The starting design is an 80-residue helical minibinder that lies against ribonuclease VapC from an unclassified Chloroflexota bacterium, mainly through its second helix. The target chain shown may be just one domain of the protein.

Target sequence: MATRPKIVFWKPGMVVRGKQVYLDANFLVALAQPDHIWHSSAGALLESLLERNTALVLSSLALNEAIYQLTRLEQKNRKKLAEAGEAEETFPTEPSWAASLNRALESLGQPVFFEPPDLAFHQQVIRGVGELNLDPTDAFHYAAARRLAVPILSNDVGFQKIPDQNLVVVTFF

Starting binder sequence: QTIEEKLQEIKKKDGPQKLAFNLYFLKRAQEEGEDEEDDEAIKDAKEFLQQYLSEEELEELLESITEEELDAMAEEASSQ

Predicted starting complex, target first:
């Protein structure tokens, strides 16, 4: 029997157990984009966590990932508008993703920022990439969640290949 | 071999949880018109399922499977 993480398919009305959860970038992206396919479910999950005073752990890497994804989405939207013949002067001069992301971050209340504590943490990240064939950012998130012994909020299927029965992934489809 | 028989093979070899997670993810991504350029995880999920299903079978499955069926698969996986 292969060892694998526990996947929780969260739905409104369910309770996420524990005092802390670790946020993957796709949770932030979903919160920051009102037309995102996961926006409503991410918002409902956030509301549930805040009602229970669950600590929301965020890393600089997850935030950087979210910024990258949001800037890429904006560039794609600008390209689609240009191809549809929209006048360039109707495009926002300031990136709209920044205001939306800041509002999403403010909606978290007082998140706890995770910082890598030592070299051993980074060596664990390297092992996740080399031994488990994880994407480097997923390896980081896994190492952080393992260090804190908390669930990861993520819709990223990449966590499934981790042979760790103590890892909990909470999805918000 | 039918799609249903292939789904049972996936459940047996890789587990119902992995099947449910990849199907949920791809169904929602498909509804938004996302592809592998938008999210590398789409590529990974397709590669996993295409070990068992043809591209045409996967497309048919994603078009026909309902949220209720996905929820039932997720509940089955969670009771494991």
């Amino acid at each position: 029997m292969a060892t694998r993480p526990k996947i929780v398919f969260w739905k409104p009305g369910m309770v996420v157990r524990g005092k802390q959860v670790y946020l993957d970038a796709n949770f932030l992206v979903a919160l920051a984009q009102p037309d995102h396919i996961w926006h409503s479910s991410a918002g409902a999950l956030l509301e549930s966590l805040l009602e229970r005073n669950t600590a929301l752990v965020l890393s600089s890497l997850a935030l950087n990932e979210a910024i990258y994804q949001l800037t890429r989405l904006e560039q794609k939207n600008r390209k689609k508008l240009a191809e549809a013949g929209e006048a360039e002067e109707t495009f926002p001069t300031e990136p709209s993703w920044a205001a939306s992301l800041n509002r999403a971050l403010e909606s978290l209340g007082q998140p706890v920022f995770f910082e890598p504590p030592d070299l051993a943490f980074h060596q664990q990240v390297i092992r996740g990439v080399g031994e488990l064939n994880l994407d480097p950012t997923d390896a980081f998130h896994y190492a952080a969640a393992r260090r804190l012994a908390v669930p990861i909020l993520s819709n990223d299927v990449g966590f499934q290949k981790i042979p760790d029965q103590n890892l909990v992934v909470v999805t918000f489809f | 071999q039918t799609i249903e028989e292939k789904l049972q093979e996936i459940k047996k070899k890789d587990g119902p949880q992995k099947l449910a997670f990849n199907l949920y993810f791809l169904k929602r991504a498909q509804e938004e018109g996302e592809d592998e350029e938008d999210d590398e995880a789409i590529k990974d999920a397709k590669e996993f399922l295409q070990q068992y299903l043809s591209e045409e079978e996967l497309e048919e499955l994603l078009e026909s499977i309902t949220e209720e069926e996905l929820d039932a698969m997720a509940e089955e996986a969670s009771s494991q």

On helix 2, the binder's F21 rests among the target's I7, F9, N155, D156, V157, Q160, T171 and F173. Binder Y24, F25 and R28 also meet the target's F173, while Q17 hydrogen-bonds to the backbone near the target's N-terminus. From helix 5, binder E67 and D71 form salt bridges with the target's K11.

All structures and outcomes here are computational, predicted by a model rather than measured in an experiment. Each round makes replacements in the reference, meaning the best binder so far, and is judged against it.

Round 1 makes Q17->Y and D38->Y. Q17 packs on the target's I7 and bonds to the backbone of P5 and I7, while D38, in a loop, pairs with the target's K76. The variant is strongly disfavored by the calculation, which cannot place it with confidence. Losing both an amide's hydrogen bonds and a salt bridge may be responsible, but their shares cannot be separated.

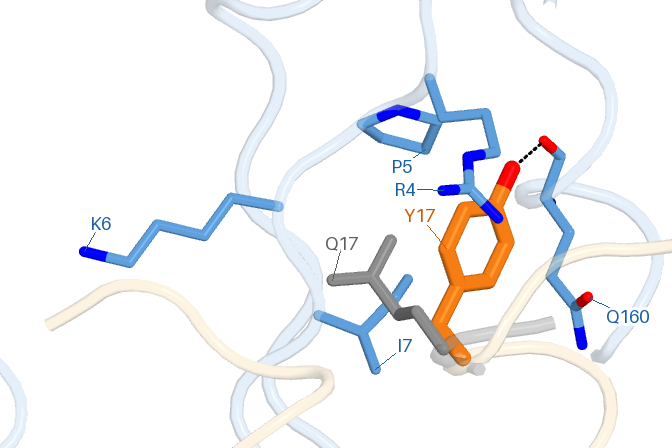
Q17->Y beside the target's R4, P5, K6, I7 and Q160, with the old side chain gray, the new one orange and target residues blue. Each close-up shows one of several predicted models, with close polar atoms joined by dashes; a bond that most other predictions lack is treated as absent in the text.

Round 2 combines Y24->M with S78->N. Y24 lies against the target's F9 and F173, and S78, on helix 5, only grazes I7 and F9. The pair is predicted to strengthen binding and enters the reference. M24 keeps both aromatic partners, and N78 packs on F9 and hydrogen-bonds to its backbone. Binder A77 also reaches F9, though Q17 loses its bond to P5. A flexible methionine may fit well between the rings, and asparagine's longer reach may help secure helix 5; either could account for the gain.

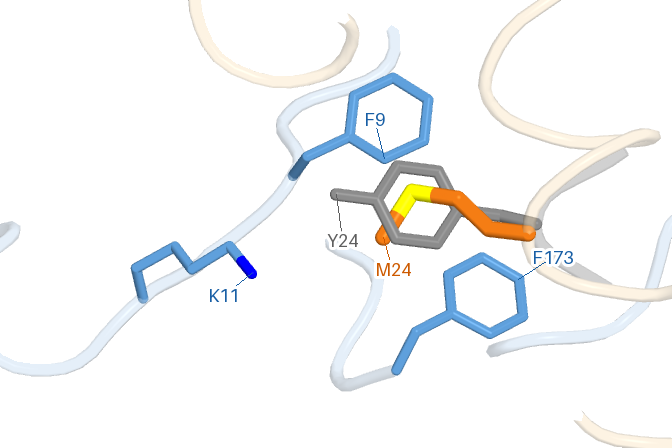
Y24->M with the target's F9, K11 and F173.

Round 3 brings Q17->G, I42->L and A45->Y. Q17 now bonds to the target's I7 backbone and packs on I7 and F9, whereas the two helix 3 residues have no steady target contact. This design comes out far behind in the prediction, with no reliable pose. Glycine removes the contacting side chain and tends to loosen a helix, but the other replacements could also have disturbed the fit.

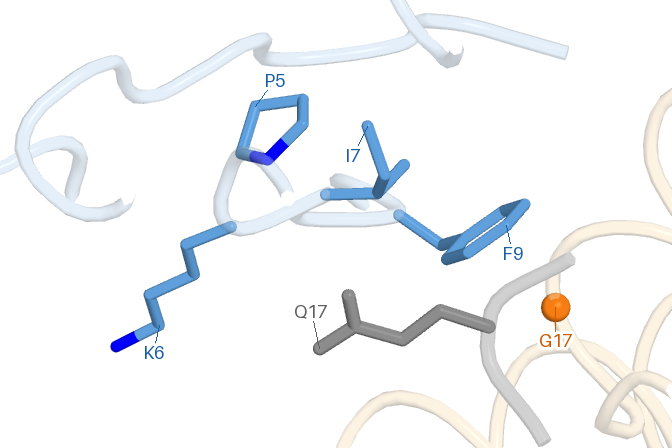
Q17->G near the target's P5, K6, I7 and F9.

In round 4 the replacements are M24->L and E32->Y. M24 touches the target's F9 and F173, and E32 touches its I37. Predicted binding is essentially unchanged, so the reference stays. Both new residues keep the same partners, while binder D14 loses a salt bridge to the target's R4 and F21 slips off I7. Position 24 seems able to use either aliphatic side chain.

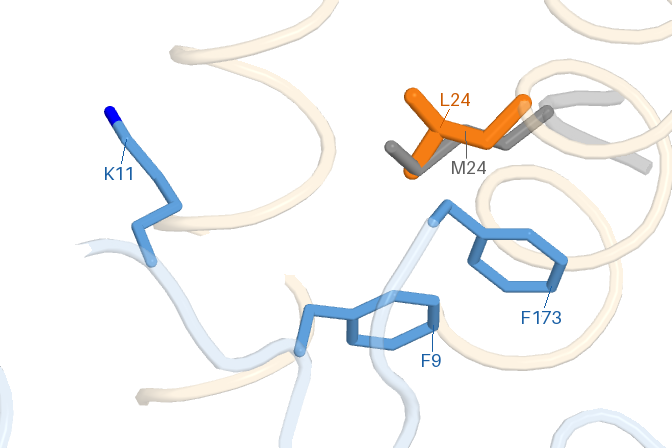
M24->L with the target's F9, K11 and F173.

Round 5 pairs Q17->W with N78->L. Both old residues offer an amide to the target backbone, Q17 at I7 and N78 at F9, and both pack on F9. The change is expected to hurt badly, and no trustworthy pose emerges. Leucine has no hydrogen-bonding side chain and tryptophan is far bulkier than glutamine, so the pair probably suits this exposed stretch of backbone poorly.

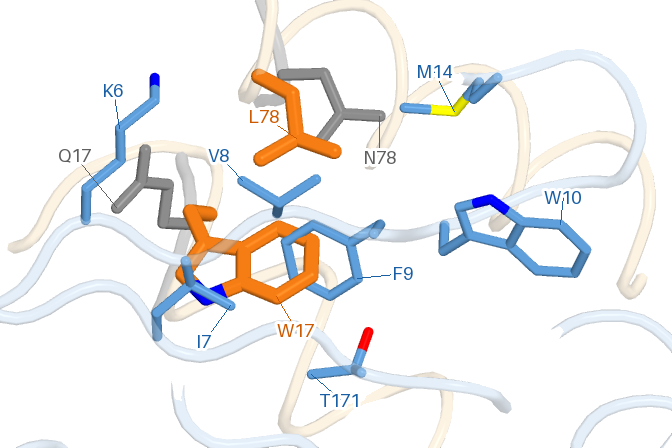
Q17->W and N78->L, with the variant laid onto the earlier design's pose, near the target's K6, I7, V8, F9 and W10.

Round 6 introduces A20->R and N22->E on helix 2. A20 packs on the target's F9, and N22 brushes its V157 and Q160. The calculation disfavors the result by a wide margin. The binder adopts a different pose, with R20 just reaching V157 and Q160 and E22 forming a salt bridge to R4. A long, charged arginine may not fit where alanine sat against F9, and the new salt bridge evidently does not rescue the arrangement.

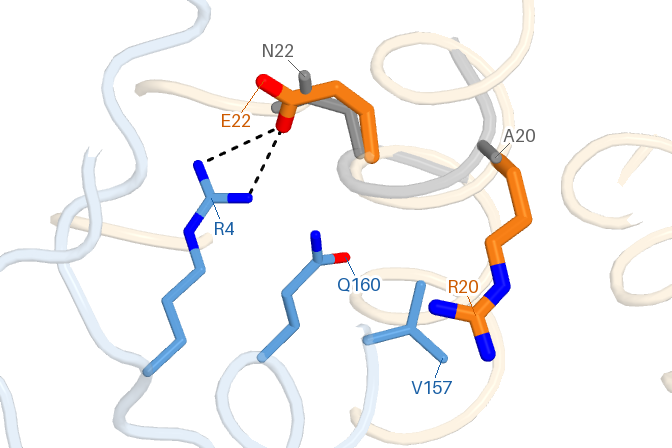
N22->E and A20->R, with the old binder laid onto the new pose, beside the target's R4, V157 and Q160.

Round 7 tests F25->Y and A74->E. F25 contacts the target's W38 and F173, and A74 contacts its F9. The variant comes out level in the prediction and is not kept. Y25 adds the target's N155 and V157 to its partners, and E74 gains a salt bridge with K11 while staying on F9, but binder M24 loses F9. Gains and losses may cancel, and exposed salt bridges often contribute little because water already solvates both charges.

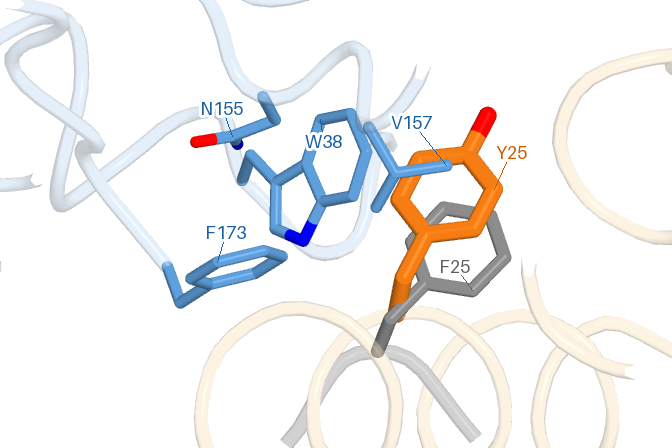
F25->Y among the target's W38, N155, V157 and F173.

Round 8 makes D14->S and F25->M. D14, in a loop, holds the target's R4 through a salt bridge and a backbone hydrogen bond, while F25 sits on W38 and F173. These replacements are predicted to impair binding. S14 has no lasting contact, although M25 keeps both partners. Binder F21 leaves the target's I7, and the salt bridge to K11 passes from D71 to E75. Methionine may cover the aromatic patch less well than a ring does, though the loop change could matter too.

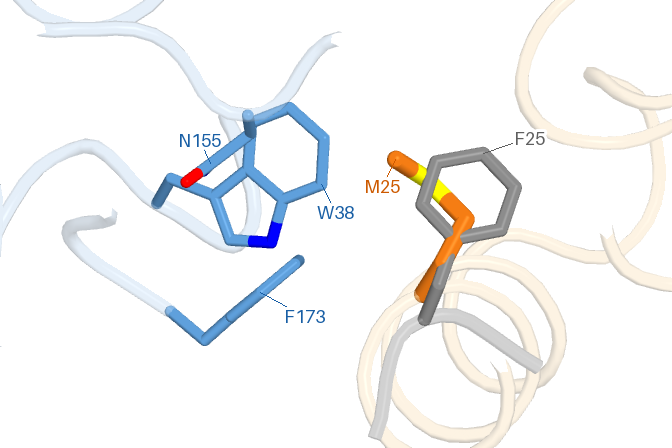
F25->M with the target's W38, N155 and F173.

Round 9 consists of G15->E and A41->D. G15 has no steady partner, and A41, on helix 3, makes only glancing contact with the target's V157. The calculation favors this variant, which becomes the reference. E15 lightly touches the target's R4, while D41 packs on V157 and hydrogen-bonds to its backbone, despite lying near the like-charged D156. The new bond may outweigh that repulsion, and an extra acid near R4 may also contribute.

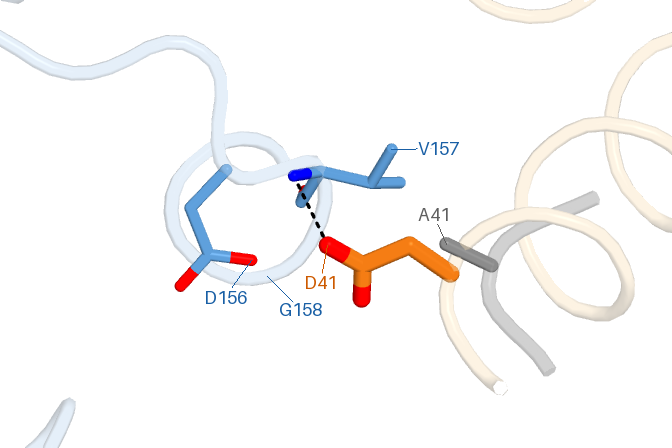
A41->D beside the target's D156, V157 and G158.

Round 10 applies E34->A and A45->Y. The old residues are marginal contacts, E34 with the target's K76 and A45 with its V157. Together the replacements are predicted to weaken binding. A34 has no steady partner, while Y45 packs on V157 and bonds to its backbone. Meanwhile binder D41 loses its bond to that residue, F25 loses its packing there, and N22 loses a hydrogen bond to the target's Q160. In this pose, tyrosine seems to gain its contacts at its neighbors' expense.

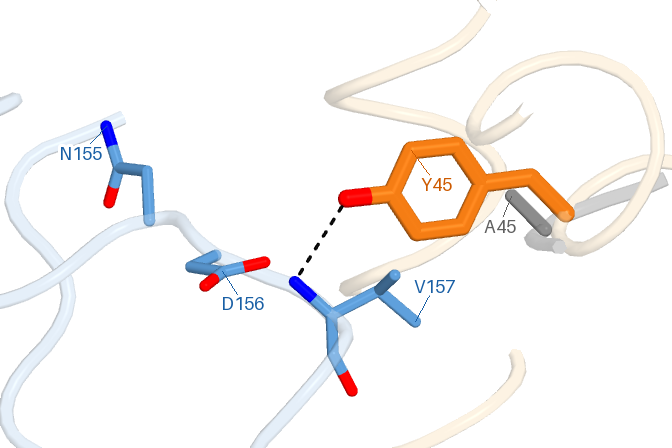
A45->Y beside the target's N155, D156 and V157.

Round 11 repeats E34->A and A45->Y and adds D14->E. In the reference, D14 is tied to the target's R4 by a salt bridge and a backbone bond, while E34 and A45 skim K76 and V157. The trio comes out ahead in the prediction and is carried forward. The pose shifts: A34 meets the target's I37, Y45 packs on V157, Q17 reaches R4, and R28 packs on F9 and bonds to its backbone. In exchange, Q17 gives up its bond to I7, and A20 and F21 leave F9.

Only D14->E distinguishes this design from the previous round's, so it makes the difference in this setting. Yet E14 has no steady target contact. Its effect is presumably indirect, perhaps letting the binder settle into a position that suits the other two replacements.

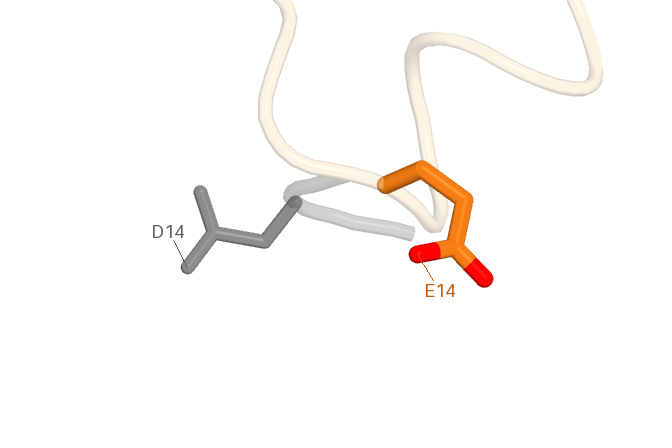
D14->E, with the old binder laid onto the new pose and no target residue close enough to be drawn.

Round 12 tries K13->E, Q17->G and D71->E. K13 makes no steady contact, Q17 packs on the target's R4 and I7, and D71 grazes its F9. The calculation finds little difference, and the reference stands. E13 and E71 behave like their predecessors, and G17 scarcely reaches I7. Binder E15, K18 and A74 pick up the target's K161, V157 and F9, respectively, while R28 stops packing on F9. Glycine may be tolerated here, unlike in round 3, because Q17 has already lost its backbone bond, although the accompanying replacements also differ.

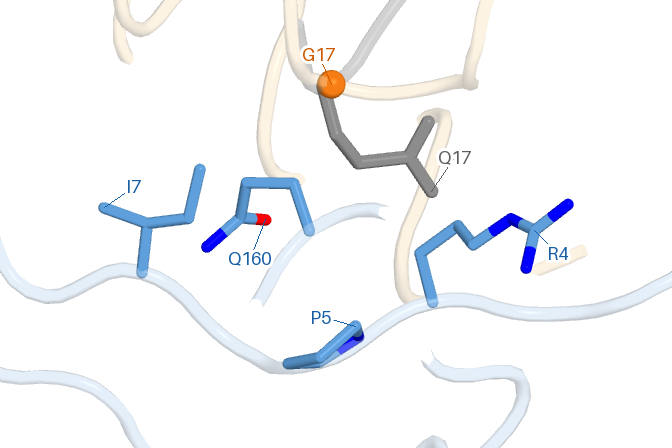
Q17->G near the target's R4, P5, I7 and Q160.

Round 13 combines R28->F, E32->A and E75->K. R28 hydrogen-bonds to the backbone of the target's F9, W10 and F173 and packs on F9, W38 and F173, though it lies close to the positive K11. E32 rests on W38, and E75 brushes K6. Binding is predicted to weaken sharply, and the model finds no dependable placement. Phenylalanine cannot supply arginine's hydrogen bonds, which is a plausible cause, but trimming E32 and reversing a charge near the target's K6 may add to the loss.

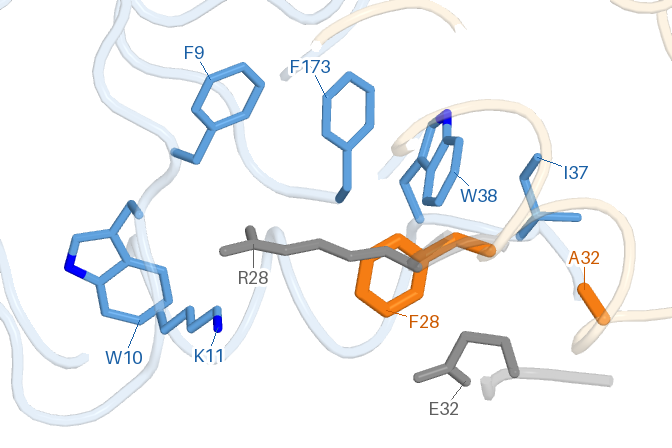
R28->F and E32->A with the target's F9, W10, K11, I37, W38 and F173.

Round 14 alters helix 5 with E67->R and L70->I. E67 forms a salt bridge with the target's K11, and L70 lightly touches its F9. The pair is expected to hurt. R67 only skims W10 and K11, and I70 remains marginal. Binder R28 loses its packing on F9 and its bonds to the F9 and W10 backbone, despite new contacts elsewhere from binder A20, D39 and N78. Putting a positive charge beside K11 likely removes an attraction and may unsettle R28 as well.

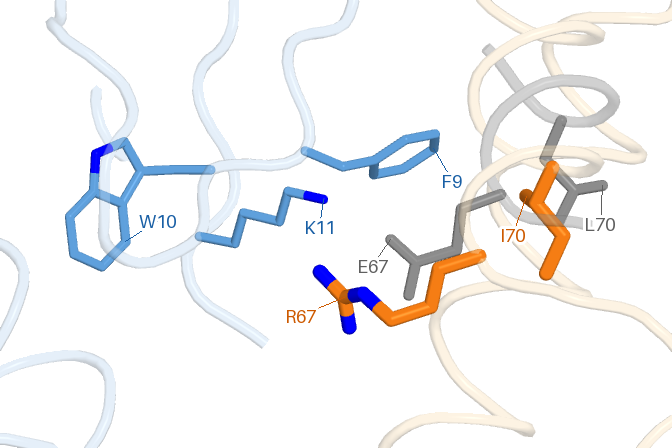
E67->R and L70->I near the target's F9, W10 and K11.

Round 15 makes I42->M, A74->K and N78->H. I42 just reaches the target's I37, A74 grazes its I7 and F9, and N78 now bonds to the backbone of R4. The variant falls far behind in the prediction. M42 has no steady contact, and H78 only brushes R4. K74 packs on F9 and bonds to the I7 backbone, and binder K18 gains a backbone bond to Q160. However, F21 loses the target's N155 and D156, and R28 loses its bond to F9. The new contacts appear to be poor compensation for disturbing central ones.

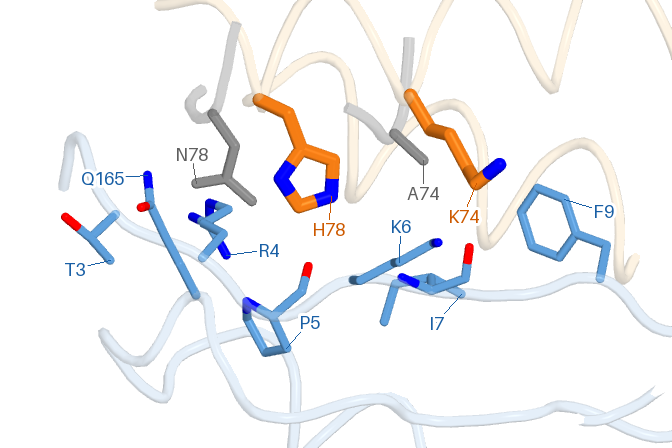
N78->H and A74->K along the target's T3, R4, P5, K6, I7 and F9.

Round 16 brings F21->K, R28->W and D39->A. F21 nestles among the target's I7, N155, D156, V157, Q160, T171 and F173; R28 bonds to the backbone of F9, W10 and F173; and D39 touches I37. The set is predicted to impair binding severely, leaving no credible pose. Lysine would put a charge in the site the phenyl ring fills, and tryptophan cannot reproduce arginine's spread of hydrogen bonds, so either might be enough.

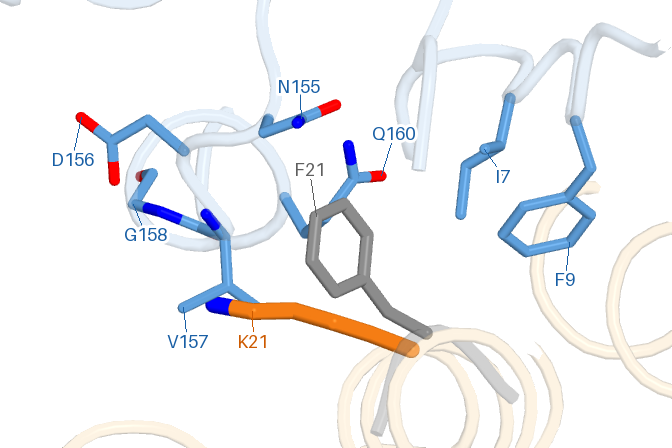
F21->K, with the variant laid onto the earlier design's pose, among the target's I7, F9, N155, D156, V157 and Q160.

The best design overall is the one from round 11, carrying D14->E, G15->E, Y24->M, E34->A, A41->D, A45->Y and S78->N. It comes out far ahead of the start in the prediction, with a confidently modelled interface.

Final binder sequence: QTIEEKLQEIKKKEEPQKLAFNLMFLKRAQEEGADEEDDEDIKDYKEFLQQYLSEEELEELLESITEEELDAMAEEANSQ

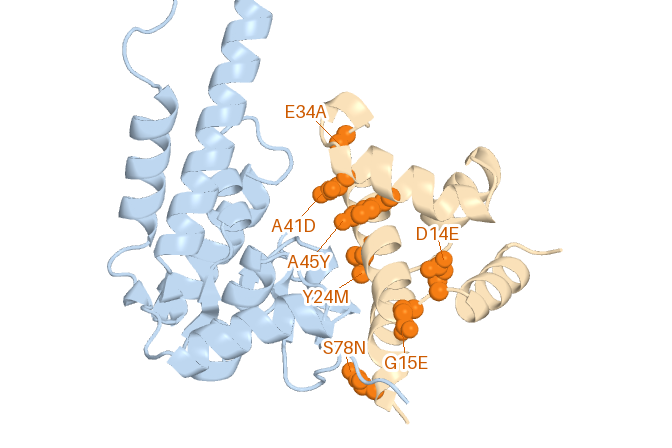
The whole final complex, with the target pale blue, the binder pale orange and the side chains that differ from the start as orange spheres.

Against this target, the predictions favor a helix that covers the patch around I7, F9, W38, V157 and F173. On the binder, that means phenylalanine at 21, methionine or leucine at 24, an aromatic ring at 25, and arginine at 28 to reach the target backbone. Around this core they favor acids at 15 and 67, facing the target's R4 and K11, and asparagine at 78 for a further backbone bond. Alanine at 34 and tyrosine at 45, against the target's I37 and V157, are favored when accompanied by glutamate at 14, and the best design also retains aspartate at 41.

The calculation disfavors variants with large aromatics at binder position 17, positive charges at 20, 21, 67 or 74, or a ring in place of R28, although each of these came with other replacements. Above all, it favors preserving the fit of the central helix over adding contacts at the edges.